Researcher: The target is glucosamine--fructose-6-phosphate aminotransferase from bacteria, possibly just one domain of it. The binder is an 80-residue minibinder.
Target: MLTLNKSLESWDTTEFKKVIKAELENLAKGTLPLQQATNQGGIVDDTNISALINHCSENETSMQIKVGIFFNEIVAGCNCDDDPASDNTYCELLVNIDKSSAETTFALI
Starting binder: SDPMLQLLVYLAKLLAGDPELRRKISRIAREREKAKTDADKEQFGKTYRGELERIGRQMKERGKSDHAQRVMKDILTHLN

The predicted pose of the binder on its target:
């Protein structure tokens, strides 16, 4: 079970956007569902992502955060060489955080 | 770590096939780079919201991808 405890603790503070950005950017590799967000059928490189907080809302039991993620996609080189190329890519995720447990889920939008 | 600048630079990349729109976005990105304080960023939003909205309508009229249009929507979200 994945939890974003620091983000939940900071929800009603002016620090929330900074806290959740940092927590998302420090997640273990492979935690975010980026494999379906590639634009060129490449391999996800999530070793240095950048998270942008686009929208925040809540209901009685949870918080919903729309997050933009910049990540890199490794694509096979062109016919002129064998070296793979890294290409910056952007996607949007819906982050849902349970208010009682901090249990966190991600969905590609 | 300026979300607006990151999105503008990325949108310019997505508009490589439309030199007119790419030039407009690139110019706006250069102006965003000059905005250092919160007051500068507020003024940037007042100055460029209308032009960015017009560019967004042109992108839709010219059939730019849903991905590019989503990036523009996110740019407009960060203009407060």
């Amino acid at each position: 079970m994945l939890t974003l405890n620091k983000s939940l603790e900071s929800w009603d503070t002016t620090e929330f956007k900074k806290v959740i950005k940092a927590e998302l950017e420090n997640l273990a590799k492979g935690t975010l569902p980026l494999q379906q967000a590639t634009n060129q059928g490449g391999i996800v490189d999530d070793t240095n992502i950048s998270a942008l907080i686009n929208h925040c809302s809540e209901n009685e039991t949870s918080m919903q955060i729309k997050v933009g993620i910049f990540f890199n996609e490794i694509v096979a080189g062109c016919n002129c060489d064998d070296d793979p190329a890294s290409d910056n890519t952007y996607c949007e995720l819906l982050v849902n955080i349970d208010k009682s447990s901090a249990e966190t889920t991600f969905a590609l939008i | 770590s300026d979300p607006m600048l990151q999105l503008l630079v990325y949108l310019a990349k997505l508009l490589a096939g439309d030199p007119e729109l790419r030039r407009k976005i690139s110019r706006i990105a250069r102006e965003r780079e000059k905005a250092k304080t919160d007051a500068d960023k507020e003024q940037f939003g007042k100055t460029y919201r209308g032009e960015l909205e017009r560019i967004g309508r042109q992108m839709k009229e010219r059939g730019k991808s849903d991905h590019a249009q989503r990036v523009m929507k996110d740019i407009l979200t960060h203009l407060n």
This design is the first reference. How does it sit?

Modeller: Two binder helices lie against the target, helix 1 and helix 4. On helix 1, P3 and L7 rest on the target's L52, and L7 also reaches F70 and Y90. Q6 hydrogen-bonds to S50 and touches F70, while Y10 covers F70, T89 and Y90. K13 forms a salt bridge with D87 and a hydrogen bond to the backbone of N88. On helix 4, H67 and V71 lean on Y90, R70 lies against E92, and H78 hydrogen-bonds to N54. D74 hydrogen-bonds to N54 and Y90, though its negative charge sits close to that of E92. Structures and binding effects alike are computed here; none of them has been measured.

Researcher: Trial 1 combines K13W, H67R and D74V. Do these substitutions improve the binder's affinity for the target?

Modeller: No, predicted affinity drops, so the reference stays. K13 gives up its salt bridge with D87 and its bond to N88; W13 lies on Y90 and E92 instead. R67 and V74 hold no steady target contact, so the touch on Y90 and the bonds to N54 and Y90 go too. The binder also shifts its pose, so the loss can't be pinned on one substitution. A likely factor is that tryptophan can't replace lysine's positive charge beside D87.

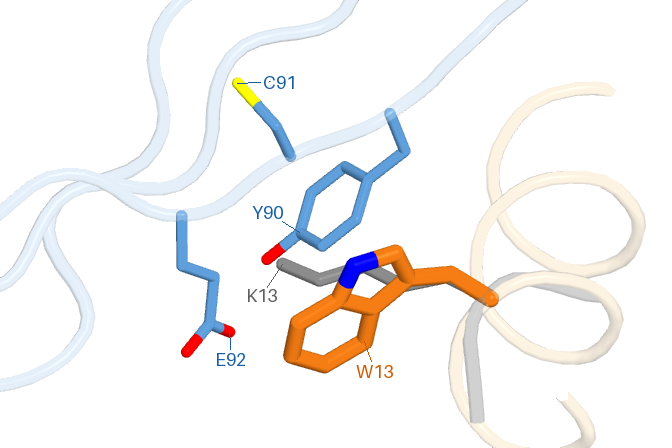
K13W in close-up, old side chain gray, new one orange and target residues Y90, C91 and E92 blue, with the old binder laid onto the new pose. The close-ups each come from a single predicted structure, whose polar contacts are dashed; a bond that most other predictions lack is treated as absent in the text.

Researcher: Trial 2 makes D74S alone. How would it change the interaction with the target?

Modeller: It likely wouldn't change it; the prediction is about level, and the reference stays. D74 bonds to N54 and Y90 but sits near the like-charged E92. S74 keeps only the N54 bond, while the binder's H78 gains one to the backbone of I53. Perhaps losing the Y90 bond is offset by that gain and by removing the charge clash.

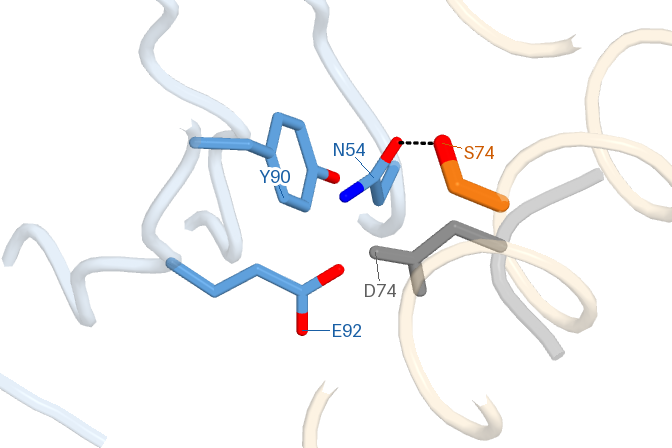
D74S beside target residues N54, Y90 and E92.

Researcher: Trial 3 puts a different neutral side chain there, D74N. In which direction does affinity shift?

Modeller: Downward; affinity is predicted to drop, and the reference stays. N74 still touches N54 and bonds to Y90, but the hydrogen bond to N54 is gone. H78 gains the same bond to the I53 backbone as with serine, and the charge near E92 is relieved here as well. What separates the two is the N54 bond, which suggests that it matters more than the one to Y90.

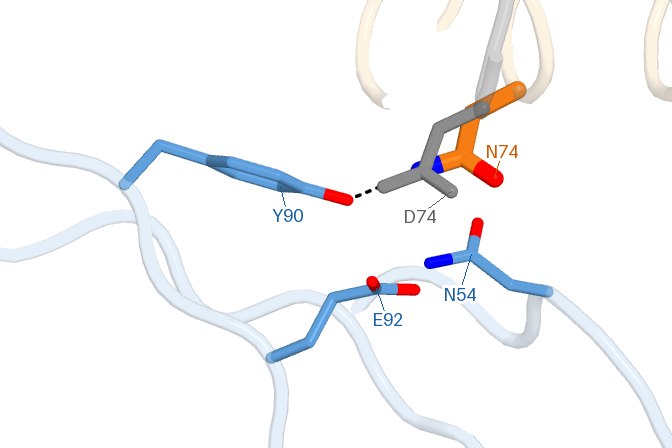
D74N beside target residues N54, Y90 and E92.

Researcher: Trial 4 moves to helix 1 with L7E. What verdict does it get for binding the target?

Modeller: Unfavourable; predicted binding goes down, and the reference stays. L7 is an oily side chain set against the target's L52, F70 and Y90. With E7 the model can't place the binder reliably, so no new contacts can be read. A likely reason is that a negative charge is poorly suited to this largely nonpolar patch.

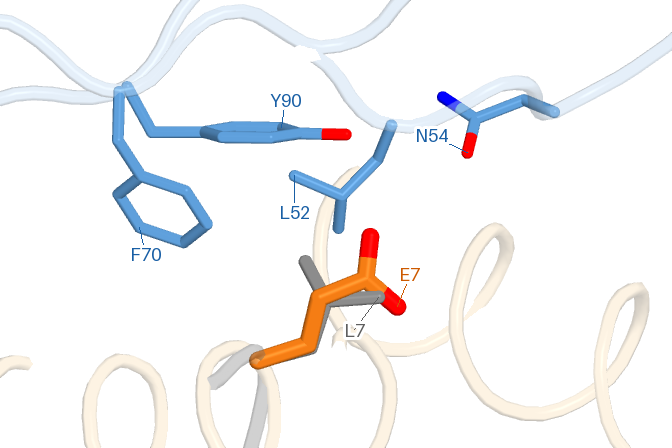
L7E with target residues L52, N54, F70 and Y90, the variant laid onto the earlier design's pose.

Researcher: Trial 5 combines Q6F, V71Y and T77F, adding three aromatic rings. Does affinity improve?

Modeller: No, it is predicted to drop sharply, and the reference stays. Q6 had bonded to S50 and touched F70, V71 had leaned on Y90, and T77 had only grazed N54. The new complex has no trustworthy placement, so the three can't be told apart. Q6F does remove the side chain that bonded to S50, and the added bulk may not fit.

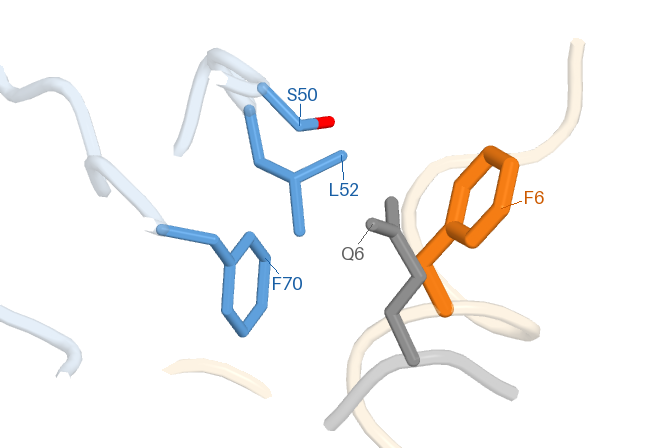
Q6F beside target residues S50, L52 and F70.

Researcher: Trial 6 combines P3L, R70L and H78A. How would that change the interaction?

Modeller: It would weaken it greatly, by prediction, so the reference stays. P3 sat on L52, R70 lay along E92, and H78 bonded to N54. The modelled pose is again unreliable, and no single substitution can be blamed. One plausible contribution is that L70 has no positive charge to set against E92, and A78 has no side-chain group to bond to N54.

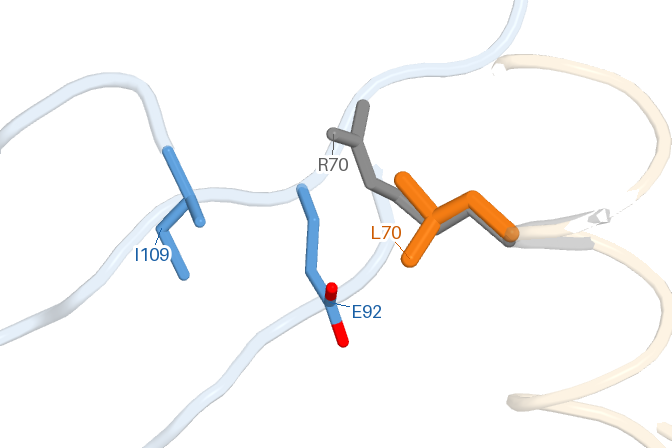
R70L with target residues E92 and I109, the variant laid onto the earlier design's pose.

Researcher: Trial 7 tests position 78 alone, with H78F. Which way does affinity move?

Modeller: Downward; affinity likely drops, and the reference stays. H78 bonds to N54, whereas F78 lies on L52 instead. The binder's D74 also loses its bond to N54. The ring finds an oily neighbour, but two hydrogen bonds to a polar target residue disappear, which probably costs more.

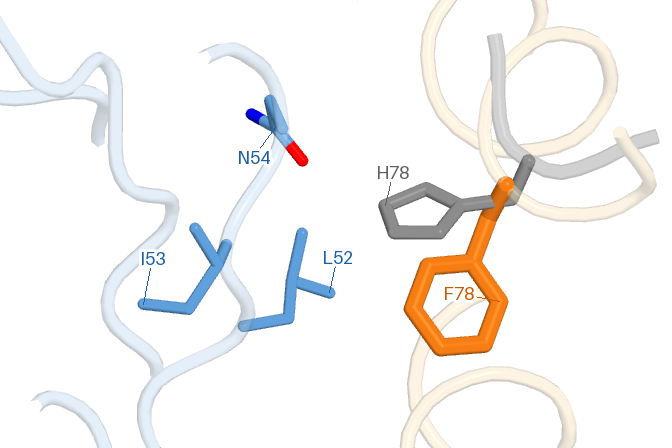
H78F beside target residues L52, I53 and N54.

Researcher: Trial 8 is T77V, one helical turn or so from D74. What is the verdict?

Modeller: Favourable; predicted binding goes up, and the design carrying V77 becomes the reference. T77 hardly met the target, while V77 rests firmly against N54. The two side chains are similar in size, but valine swaps a hydroxyl for a methyl group, which may suit close packing here.

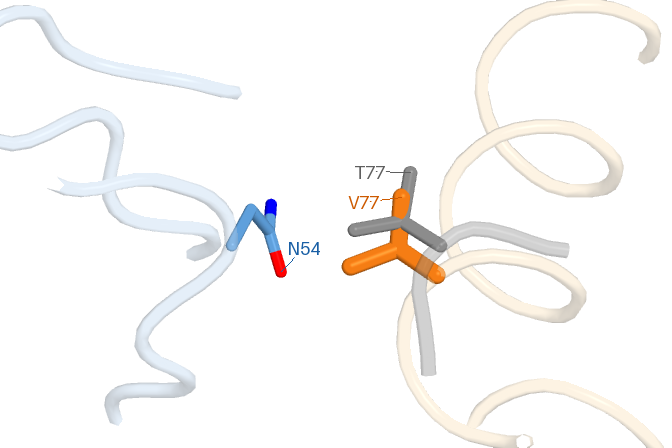
T77V beside target residue N54.

Researcher: Trial 9 repeats D74S, now with V77 in place. Does it improve affinity against the new reference?

Modeller: No, predicted affinity is about steady, and the reference stays. In this background D74 also touches Y90 besides bonding to it. S74 again keeps just the N54 bond, and H78 again picks up the I53 backbone. The same trade seems to balance out with either residue at 77.

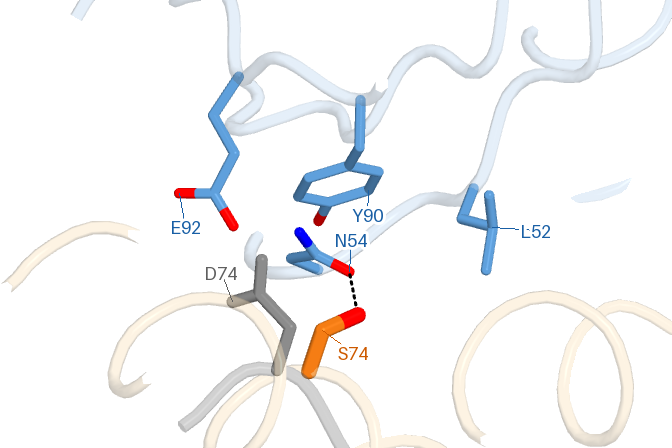
D74S, with V77 present, beside target residues L52, N54, Y90 and E92.

Researcher: Trial 10 is P3M, at the start of helix 1. How would it change the interaction?

Modeller: It would weaken it greatly, according to the prediction; the reference stays. P3 touches only L52, while M3 reaches S50, L52 and F70, and H78 gains a bond to the I53 backbone. However, Q6 loses its bond to S50 and V77 comes away from N54. The long methionine may crowd out Q6, though these contacts don't fully account for so large a fall.

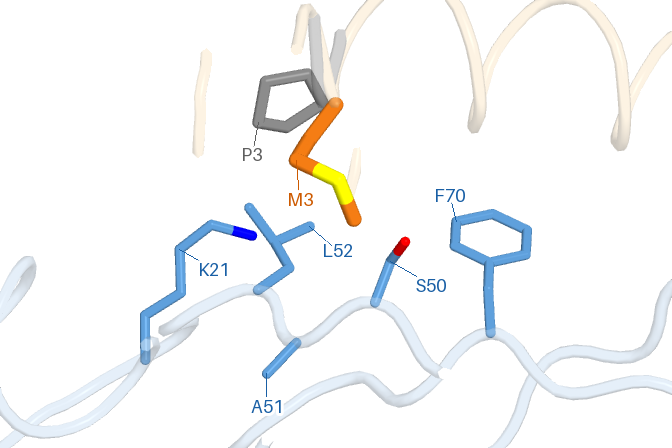
P3M beside target residues K21, S50, A51, L52 and F70.

Researcher: Trial 11 is Y10N. In which direction does affinity shift?

Modeller: Downward, and steeply, by prediction; the reference stays. Y10 covers F70, T89 and Y90 and hydrogen-bonds to T89. N10 holds no steady target contact, and the whole binder settles into a different pose. Asparagine is small and polar, so it probably can't replace the broad aromatic surface.

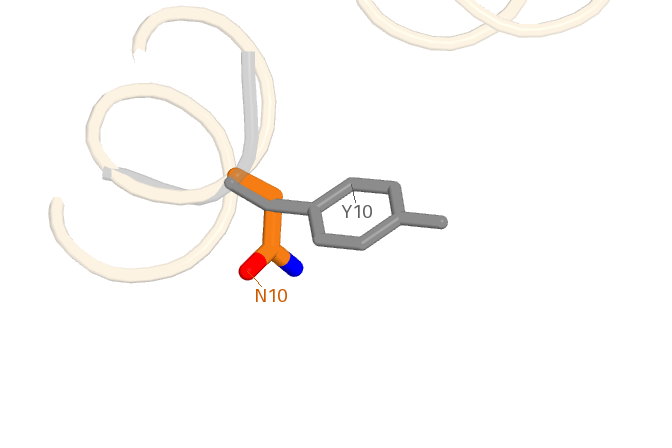
Y10N with the old binder laid onto the new pose; no target residue is close enough to be drawn.

Researcher: Trial 12 combines P3M, D74Y and V77L. What verdict does it get?

Modeller: Unfavourable; predicted binding goes down sharply, and the reference stays. P3 touched L52, D74 bonded to N54 and Y90, and V77 rested on N54. The new pose can't be trusted, so their replacements can't be read. P3M alone already scored poorly in trial 10 and may account for much of this; the other two remain untested on their own.

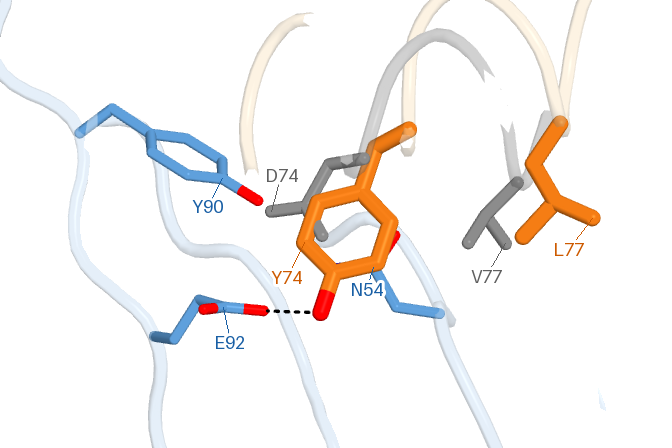
D74Y and V77L beside target residues N54, Y90 and E92.

Researcher: Trial 13 is A35L, in a loop. Does affinity improve?

Modeller: No, it is predicted to hold about steady, and the reference stays. Neither A35 nor L35 makes a steady contact with the target. A larger oily side chain has little to offer binding where there is no target surface to meet.

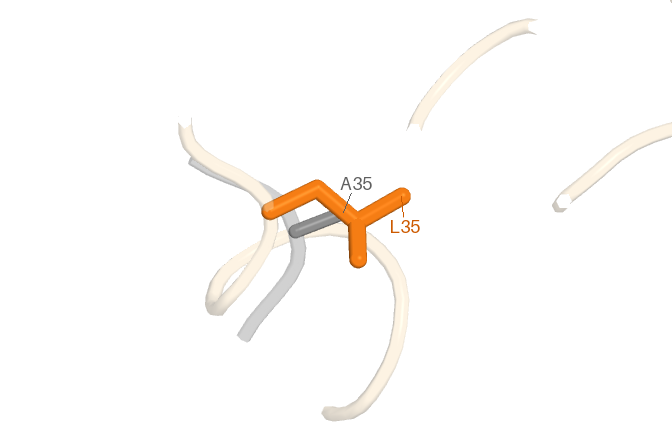
A35L in its loop; no target residue is close enough to be drawn.

Researcher: Trial 14 combines L7Y, K13L and D74I. How would these change the interaction?

Modeller: They would weaken it greatly, by prediction, and the reference stays. L7 sat on L52, F70 and Y90, K13 paired with D87, and D74 bonded to N54 and Y90. No dependable pose emerges, and the three effects can't be separated. Leucine does lack the charge that lysine offers D87, which is one likely cost.

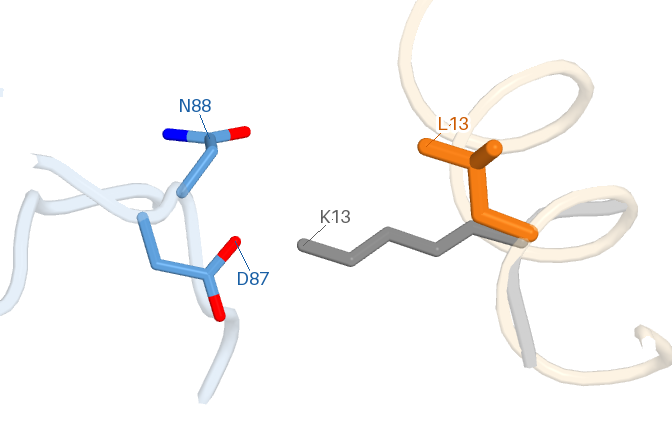
K13L with target residues D87 and N88, the variant laid onto the earlier design's pose.

Researcher: Trial 15 combines L7I, R70Q and D74W. Which way does affinity go?

Modeller: Downward, by a large predicted margin; the reference stays. The substitutions replace L7 on its oily patch, R70 beside E92 and D74 at N54 and Y90. The placement is uncertain once more, so blame can't be assigned. R70Q removes a positive charge next to E92, which may contribute.

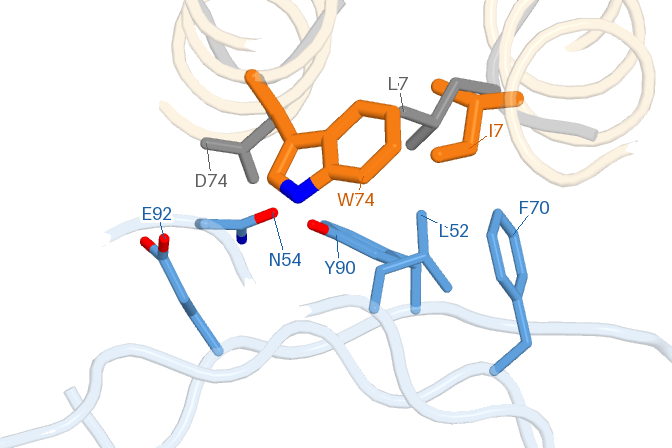
D74W and L7I with target residues L52, N54, F70, Y90 and E92, the variant laid onto the earlier design's pose.

Researcher: Trial 16 is L7P alone. What is the verdict?

Modeller: Unfavourable; predicted binding falls sharply, and the reference stays. L7's contacts with L52, F70 and Y90 have no reliable successor, because the model is unsure where the binder goes. Proline is a poor fit inside a helix, so it may disturb helix 1 itself as well as the contact.

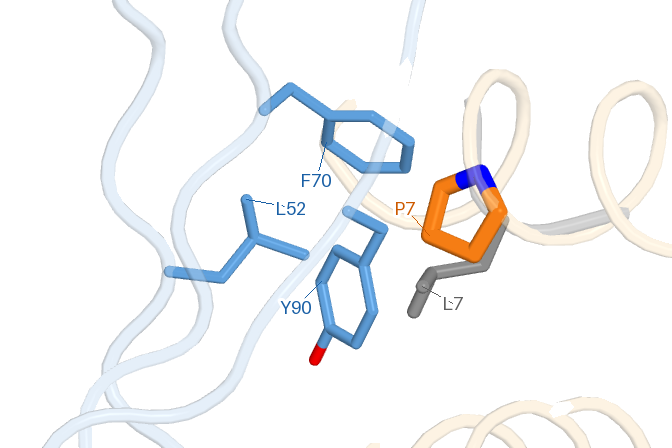
L7P with target residues L52, F70 and Y90, the variant laid onto the earlier design's pose.

Researcher: Trial 17 trims position 77 with V77A. Does that improve affinity?

Modeller: No, predicted affinity drops, and the reference stays. V77 rests on N54, but A77 scarcely reaches it. Alanine is probably too small to fill the space, which fits the gain seen when valine arrived.

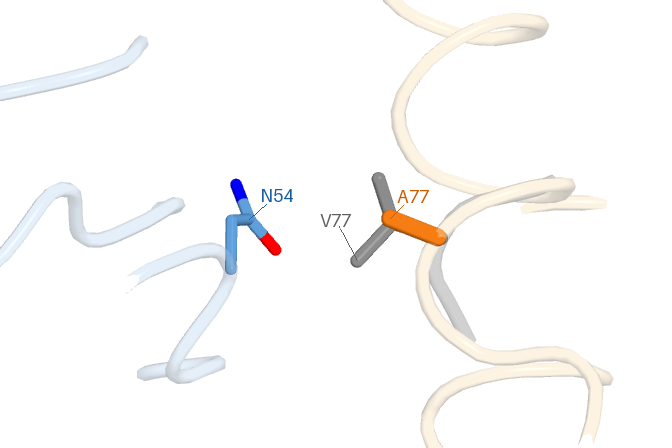
V77A beside target residue N54.

Researcher: Trial 18 is L7M, keeping position 7 nonpolar. How would it change the interaction?

Modeller: It would weaken it greatly, by prediction, and the reference stays. L7 touches L52, F70 and Y90; with M7 the model yields no pose worth reading. Oiliness alone therefore seems insufficient. Shape may matter too, but the contacts don't show why the fall is so large.

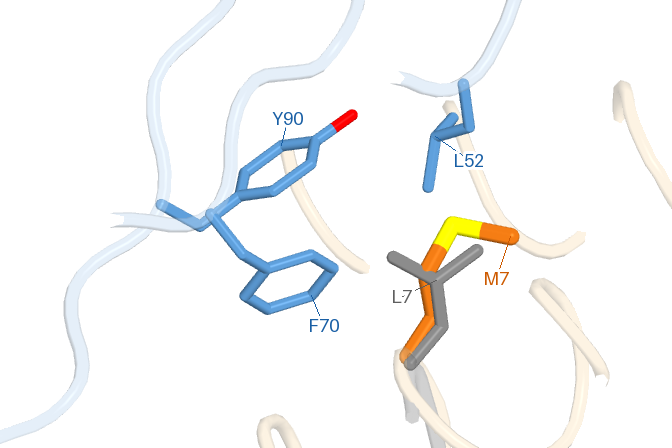
L7M beside target residues L52, F70 and Y90.

Researcher: Trial 19 combines P3D, R57K and D74S. In which direction does affinity shift?

Modeller: Upward; affinity is predicted to rise, and this design becomes the reference. D3 still touches L52 and adds a salt bridge with the target's K21. S74 keeps the N54 bond, and H78 gains the I53 backbone. L7 loses Y90 but stays on L52 and F70. Position 57 touches no target residue before or after. D74S alone was neutral twice, so the new charge pair is the likeliest source of the gain, though P3D was never tested alone.

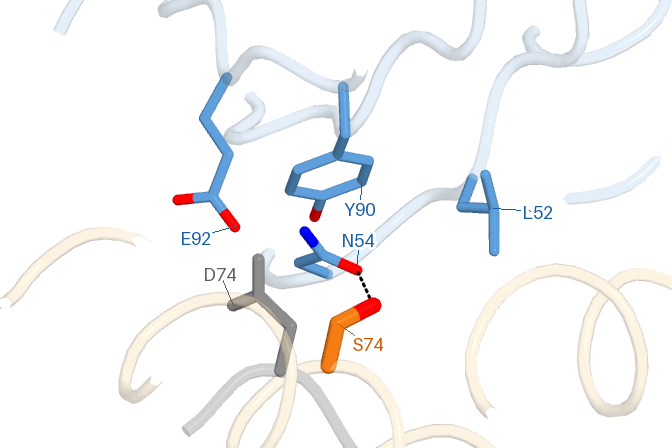
D74S, in the design that also carries P3D and R57K, beside target residues L52, N54, Y90 and E92.

Researcher: Which design finishes as the overall best?

Modeller: The one from trial 19, which also carries T77V. It is predicted to bind far better than the starting design, with a confidently modelled interface.
Final binder: SDDMLQLLVYLAKLLAGDPELRRKISRIAREREKAKTDADKEQFGKTYRGELERIGKQMKERGKSDHAQRVMKSILVHLN

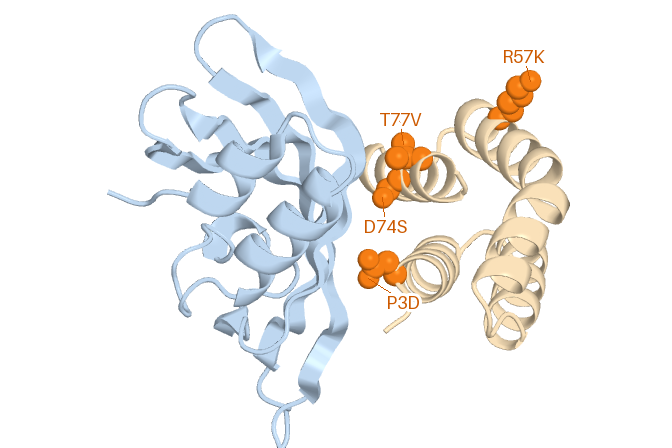
The whole final complex, target pale blue and binder pale orange, with the side chains that differ from the start as orange spheres.

Researcher: What, then, does this target want from a binder?

Modeller: The predictions favor an oily, aromatic centre with polar and charged contacts around it. On helix 1, leucine at 7 suits L52 and F70; glutamate, proline and methionine each fail there alone. Tyrosine at 10 should stay, to cover F70, T89 and Y90. Lysine at 13 answers D87, and glutamine at 6 bonds to S50, though both were replaced only in combinations. At position 3, aspartate can pair with K21, while methionine is costly despite touching more of the target.

On helix 4, N54 is the residue to satisfy. Position 74 needs a side chain that keeps that bond: aspartate and serine are about equal, and asparagine is worse. Histidine at 78 serves N54 and can reach the I53 backbone, which phenylalanine doesn't match. Valine at 77 beats both threonine and alanine; larger residues there were tried only in losing combinations. Arginine at 70 beside E92, and H67 and V71 against Y90, are worth keeping, with the same doubt.

What to avoid is a charge or a helix breaker at position 7, the loss of hydrogen bonds to N54, and the assumption that more contact means better binding. Substitutions away from the interface, like A35L, promise little.